# Fitting a minibinder to the strand edge and helix of DsrE

The starting design was a 93-residue minibinder that laid one strand alongside a strand of its target, the bacterial sulfur reduction protein DsrE. All structures and binding effects described here were computed, not measured.

Target sequence: MELTMIICQNVPEVIWNAFRLANMMLEEMDDVSIFLNGPSVKYQDLDSEQFPLNELAKIFTLSEGRLFA

Starting binder sequence: DGYLISLIESGSLPVPDPSKGRAPFIIILSSDRDERRRLKAALKRRYPGVPVLALRGELSGEIGDRIERAARAVSRNPAAADSFQALLEEYEN

The predicted pose of the binder on its target:
């Protein structure tokens, strides 16, 4: 399965859950692309211990996920 | 957001090609109903036959868990793809 997600929100929990779904699908050898649209392009500023966006994004790209903005 | 619409209409967005034997799927996460409608319409025009789901963006809790379980089922059995699409359409709106 090939998934493209377009993320248009800067809500930390939404971006966190999107990366969690993406990384789960990459573990199943699916292809995932994420396009960051609008305020979500600054997701690195929303990183926190509760929502480790930067860690999940690193796992995403190391797992061959494709991140666009 | 006119920029993203332009990318969609020109075919410049990195959307998987269904002719390549992979099952393509698009999810839009947006809290803005007009944005969801515009993006979904543009994607359906440019990529006919590709399922496009526009969600309010909440993939948390029970909804997120159900989507993860359904995605795993499709990854292990491609015949489950219609059930996955139906599940996501249930959460659209």
């Amino acid at each position: 399965m090939e998934l493209t997600m377009i993320i248009c929100q800067n809500v930390p929990e939404v971006i966190w859950n999107a990366f969690r779904l993406a990384n789960m699908m990459l573990e199943e050898m699916d292809d995932v692309s994420i396009f960051l649209n609008g305020p979500s392009v600054k997701y690195q500023d929303l990183d926190s211990e509760q929502f480790p966006l930067n860690e999940l994004a690193k796992i995403f790209t190391l797992s061959e996920g494709r991140l666009f903005a | 957001d006119g920029y993203l619409i332009s990318l969609i209409e020109s075919g410049s967005l990195p959307v998987p090609d269904p002719s390549k034997g992979r099952a393509p799927f698009i999810i839009i996460l947006s809290s803005d109903r007009d944005e969801r409608r515009r993006l979904k319409a543009a994607l359906k025009r440019r990529y006919p036959g590709v399922p496009v789901l526009a969600l309010r963006g909440e993939l948390s809790g029970e909804i997120g868990d159900r989507i993860e379980r359904a995605a795993r089922a499709v990854s292990r059995n491609p015949a489950a793809a219609d059930s996955f699409q139906a599940l996501l359409e249930e959460y659209e709106n």

Binder residues F25, I27 and L29 formed a ladder of backbone hydrogen bonds with target E2, T4, I6 and C8. On one side of this pairing, binder L4, L7 and L13 gathered around F35 on the target's sheet. On the other, the binder's third helix met the target's helix, with binder I67 against target L21 and binder R72 and R76 forming salt bridges to target E28.

## The paired strand and its flanks

The model suggested that L4→A with L59→I left affinity about where it was. Binder A4 largely gave up the leucine's contact with target F35 and N37, while binder I59 exchanged packing against target N17 for a backbone hydrogen bond. The effects may have been small or may have cancelled. The starting sequence remained the working design, the base for the next mutant.

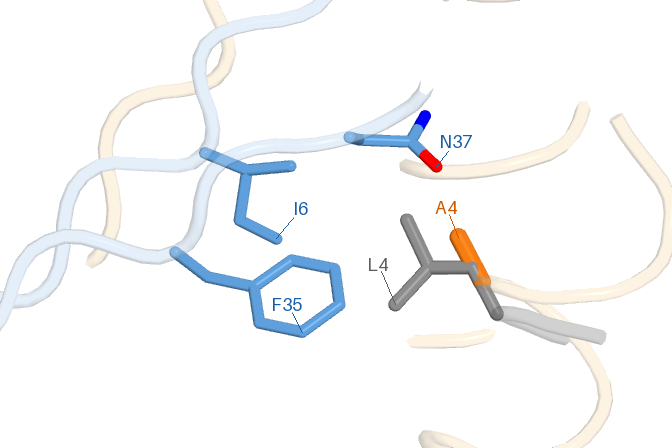
Binder L4→A beside target I6, F35 and N37, with the old side chain gray, the new one orange and target residues blue. Dashes in these pictures mark polar contacts in a single prediction; the discussion ignores those that don't recur across predictions.

L13→I with I28→Y was predicted to make the binder less potent than the working design. Binder I13 added contact with target I6, and binder Y28 pressed against target I6 and C8. However, binder S30 and E35 lost their hold on target C8, suggesting that the bulky tyrosine displaced its neighbors.

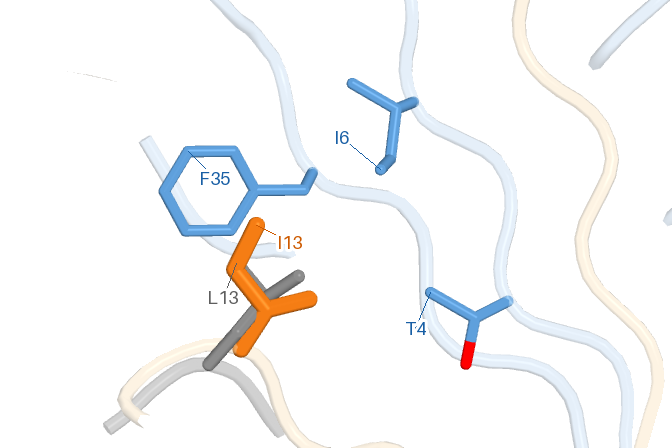
Binder L13→I beside target T4, I6 and F35.

The mutant with L7→R and F25→I was a comparable predicted hit to the working design, and was not kept. Binder R7 still lay against target F35, probably using the hydrocarbon stretch of its side chain. Binder I25 preserved the backbone pairing and touched target M1 as well as L3, so an aromatic ring seemed dispensable there.

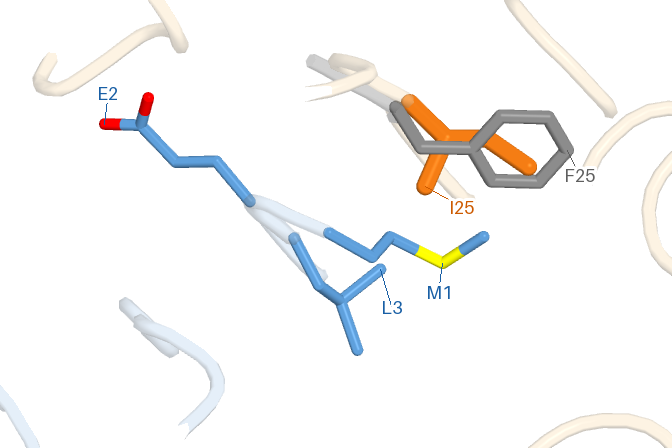
Binder F25→I beside target M1, E2 and L3.

Modelled binding with P24→H and F25→T resembled that of the working design, which stayed unchanged. Where proline had only grazed target E2, binder H24 rested against E2 and L3 and hydrogen-bonded to target T4. Binder T25, a residue well suited to strands, kept the backbone bonds. The added contacts brought no clear net benefit.

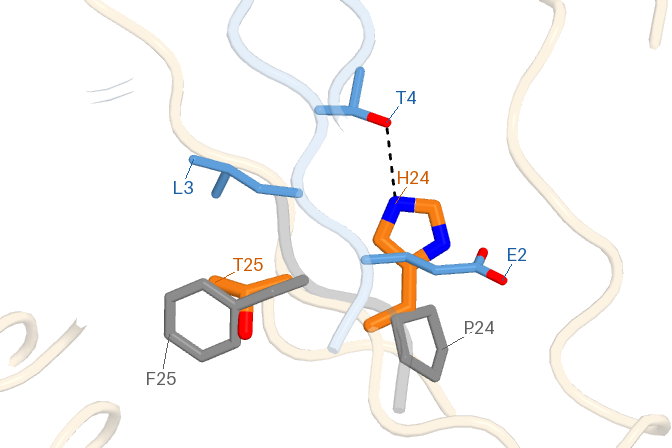
Binder P24→H and F25→T beside target E2, L3 and T4.

According to the model, I28→Y with I67→W left affinity far lower than before. Binder Y28 again leaned on target I6 and C8, and binder E35 again lost contact with C8. Binder W67 met target L21, as isoleucine had. Crowding by the large rings is plausible, though neither substitution was tried alone.

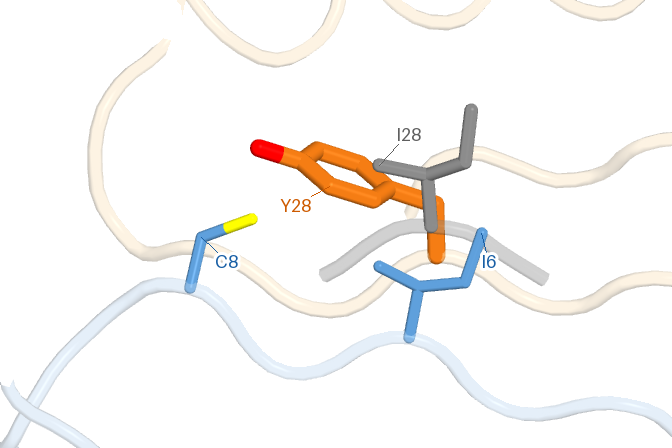
Binder I28→Y beside target I6 and C8.

F25→Y with L43→G was expected to yield a less potent binder than the working design. Binder Y25 kept its backbone bonds but shifted from target L3 to M1, and binder G43 lost the leucine's faint contact with target I6. Glycine tends to destabilize helices, so the cost may have lain within the binder's second helix.

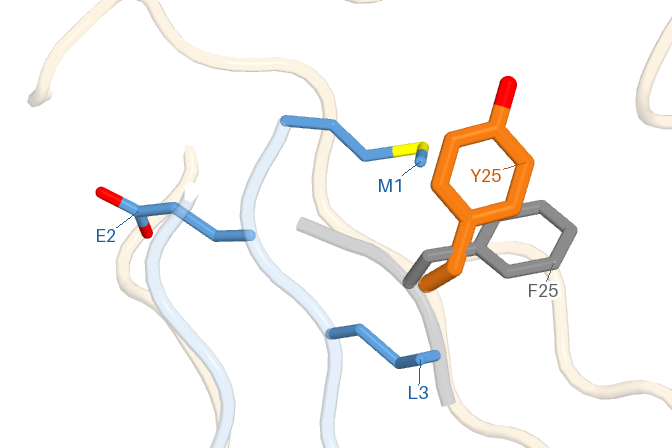
Binder F25→Y beside target M1, E2 and L3.

## The approach to the target's helix

The mutant with S60→N and G61→S was a far stronger predicted hit than the working design. Binder S60 had only brushed target E13 and N17, and binder G61 had made no lasting contact. Now N60 made a backbone hydrogen bond to target N17, while S61 bonded to target E13 through both backbone and side chain. Binder L59 also reached target A18.

The first turn of a helix has free backbone NH groups that suit a carboxylate, and a serine hydroxyl can reinforce that arrangement. This may have anchored the start of the binder's third helix. Both substitutions entered the working design.

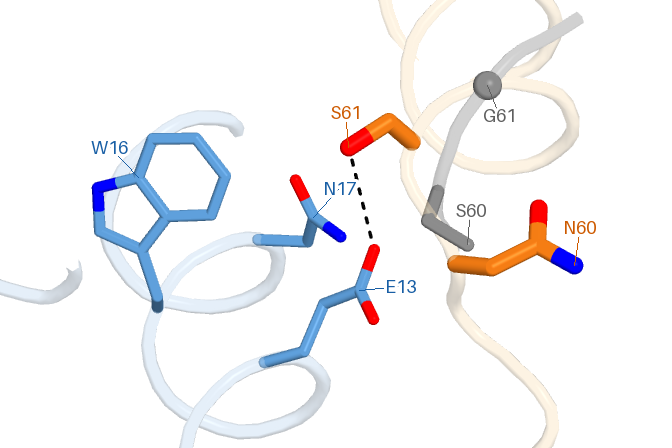
Binder S60→N and G61→S beside target E13, W16 and N17.

## Around the target's N-terminus and acidic patch

Predicted binding with R22→Y and F25→S trailed that of the new working design. Binder Y22 found contacts with target M1, M25 and D30, but could not replace arginine's salt bridges to target D30 and D31. Binder S25 lost its contact with target M1 and its backbone bond to target E2. Either the missing charge or the frayed pairing could have been responsible.

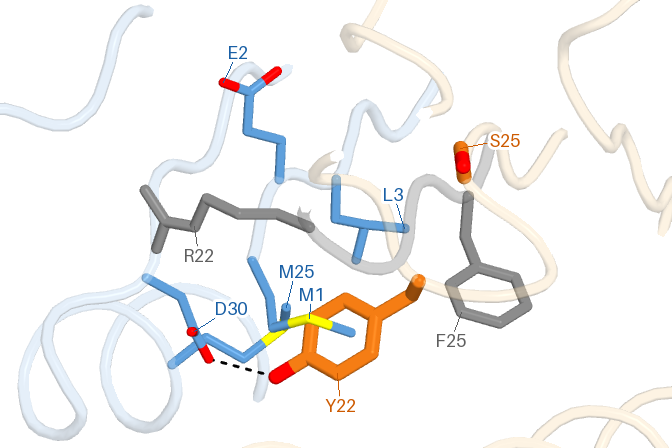
Binder R22→Y and F25→S near target M1, E2, L3, M25 and D30, with the old binder overlaid on the new pose.

The model indicated that D1→S with A23→V raised affinity, and both were carried forward. Binder S1 just reached target N37, whereas the aspartate had made no steady contact. Binder V23 kept alanine's backbone bond to target E2. These small differences did not explain the gain.

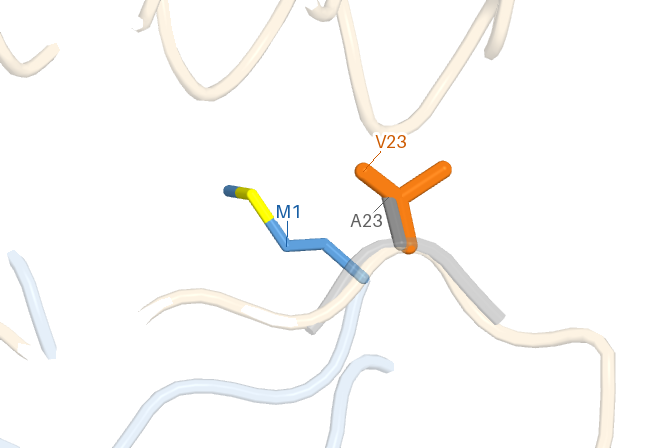
Binder A23→V beside target M1.

D17→E with R76→V was predicted to reduce potency relative to the working design. Binder residue 17 only skimmed target E2 in either form, but binder V76 lost the salt bridge to target E28. Removing that charge may have mattered, as may valine's poor fit in helices. The same bridge had vanished in earlier mutants without an evident penalty.

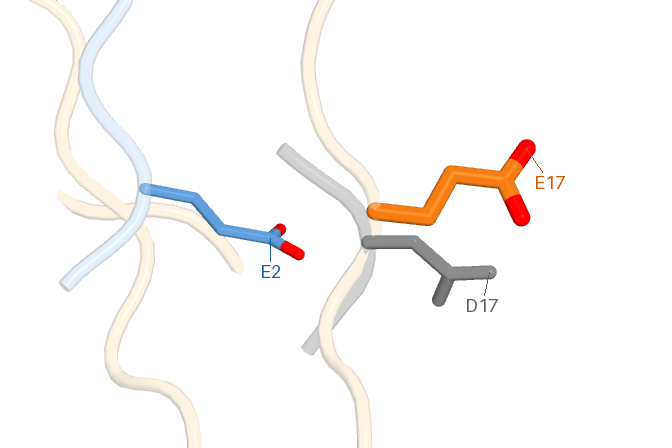
Binder D17→E beside target E2.

## The sheet face and the opposite flank

The mutant with L4→V and R72→P was a far weaker predicted hit than the working design. Binder V4 retained contact with target F35 and N37. Binder P72 lost arginine's packing against target M24 and E28, along with the salt bridge to E28. Proline also interrupts helical hydrogen bonding, making it the likelier cause.

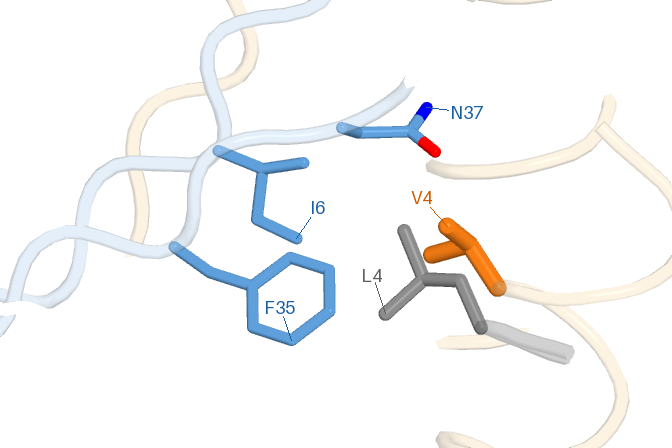
Binder L4→V beside target I6, F35 and N37.

Computed binding with L13→F and V15→A surpassed that of the working design, and the pair was adopted. Binder L13 had rested on target F35 alone, whereas F13 spanned target T4, I6 and F35. Binder L4 also gained contact with target I6, while binder residue 15 remained peripheral. The broad ring probably covered this largely nonpolar surface better, although the alanine may have contributed.

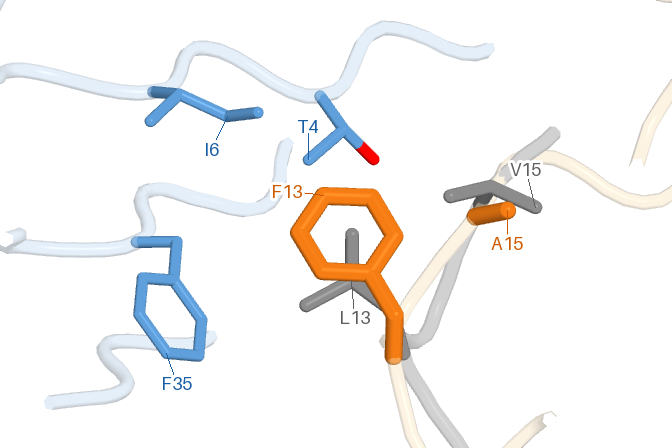
Binder L13→F and V15→A beside target T4, I6 and F35.

## The binder's strand and the loop before it

The model suggested that F25→L with I26→Q lowered affinity. Binder L25 preserved the backbone pairing and touched target L3 as well as M1. Binder Q26 lost the isoleucine's light contacts with target L3 and I6. A polar amide may have been unwelcome among these nonpolar groups, but the contacts offered little firm explanation.

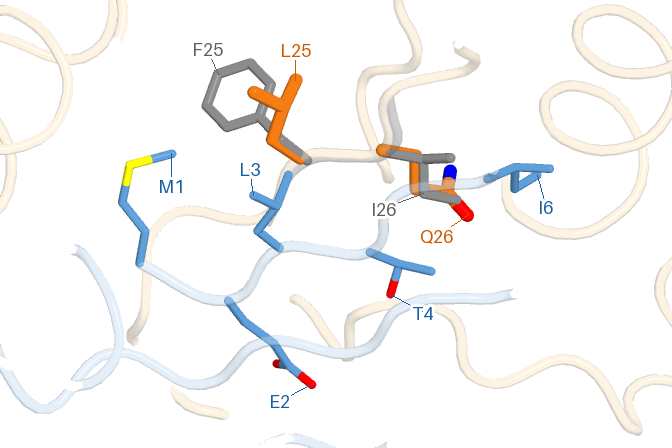
Binder F25→L and I26→Q beside target M1, E2, L3, T4 and I6.

P14→I with K20→D was expected to leave the binder far less potent than the working design. Binder P14 had made a backbone hydrogen bond to target T4 and nestled against target F35 and F68, and isoleucine kept none of this. Binder K20 had formed a salt bridge with target E2, whereas D20 sat near the like charge of target D31. Lost packing and repulsion may have compounded each other.

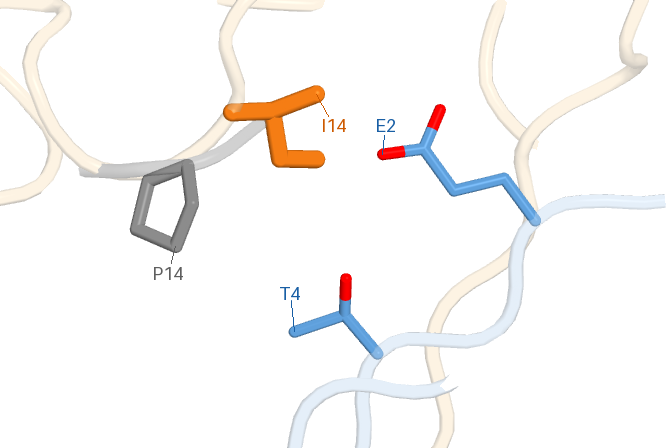
Binder P14→I near target E2 and T4, with the old binder overlaid on the new pose.

With P14→G and I27→W, the binder was a much weaker hit than the working design in the model. Binder G14 kept the bond to target T4 but had no side chain for target F35 and F68. Binder W27 reached beyond target L3 to M5 and L21, while binder L29 and L59 lost contact with target V14. A looser loop and an overfilled interface were both possible causes.

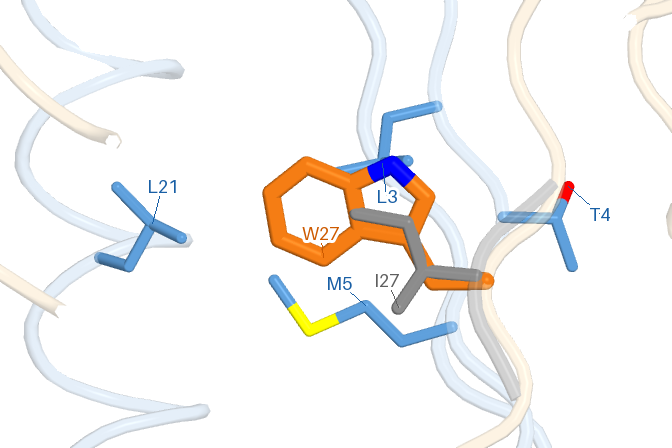
Binder I27→W beside target L3, T4, M5 and L21.

Predicted binding with P14→E and F25→N fell far behind that of the working design. Binder E14 gained a salt bridge to target R66 but gave up proline's contacts with target T4, F35 and F68. Binder N25 stayed paired through its backbone but left target M1. The new charge pair apparently could not repay those losses.

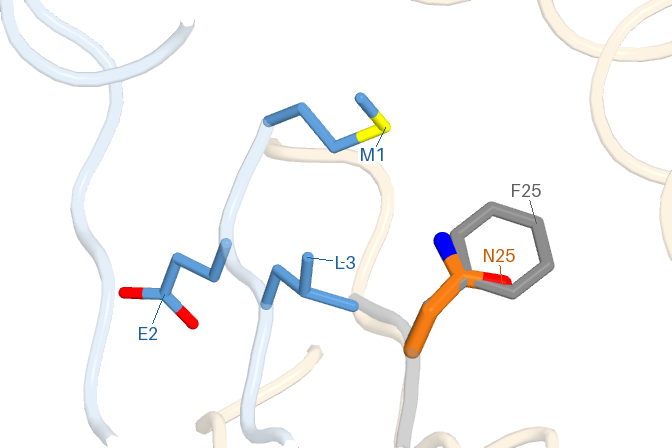
Binder F25→N beside target M1, E2 and L3.

In the model, V23→A with I26→V left affinity roughly unchanged, so the working design stood. Binder A23 kept the backbone bond to target E2, and binder V26 settled against target I6, which isoleucine had only grazed. This hinted that valine at binder position 23 was not essential, unless the second substitution masked its loss.

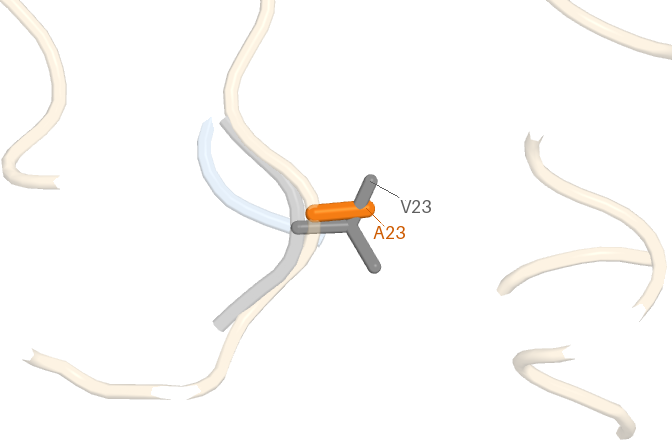
Binder V23→A, with no target residue close enough to be drawn.

## What the DsrE surface asks of a binder

The best design overall carried D1→S, L13→F, V15→A, A23→V, S60→N and G61→S. It was predicted to bind far better than the start, with a confidently modelled interface.

Final binder sequence: SGYLISLIESGSFPAPDPSKGRVPFIIILSSDRDERRRLKAALKRRYPGVPVLALRGELNSEIGDRIERAARAVSRNPAAADSFQALLEEYEN

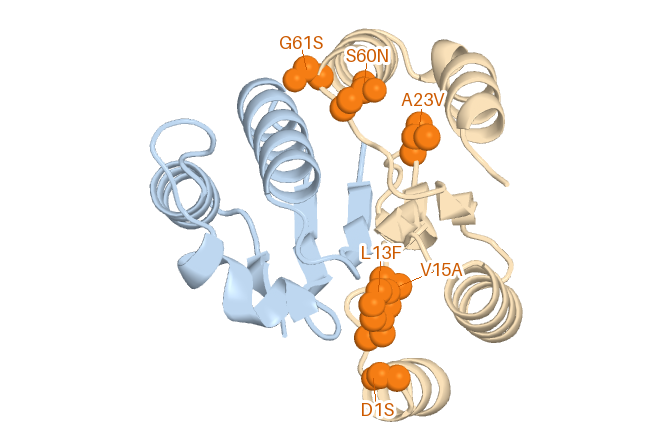
The final complex, with the target pale blue, the binder pale orange and side chains that differ from the start as orange spheres.

Because substitutions came in pairs, preferences at single positions remain inferences. The predictions favored an intact backbone pairing from binder V23, F25, I27 and L29 to target E2, T4, I6 and C8, with moderately sized nonpolar side chains at binder positions 26 to 28. Binder position 25 accepted isoleucine or threonine as well as phenylalanine. Over the sheet around target F35, the favored arrangement was an aromatic ring at binder position 13 followed by proline at 14.

Along the target's helix, the predictions favored polar asparagine and serine at binder positions 60 and 61. That pair brought the largest step forward, although its hydrogen bonds were not among the final model's main contacts. Binder L59 and I67 supplied nonpolar packing, and binder D65 and E68 paired with target R20. Positive side chains at binder positions 20, 22, 72 and 76 matched target E2, D31 and E28.

The predictions disfavored mutants that replaced binder P14, put large rings at binder positions 27, 28 or 67, introduced glycine or proline within a helix, or removed those positive side chains. Extra contacts alone were a poor guide, since several mutants gained them while giving up interactions nearby.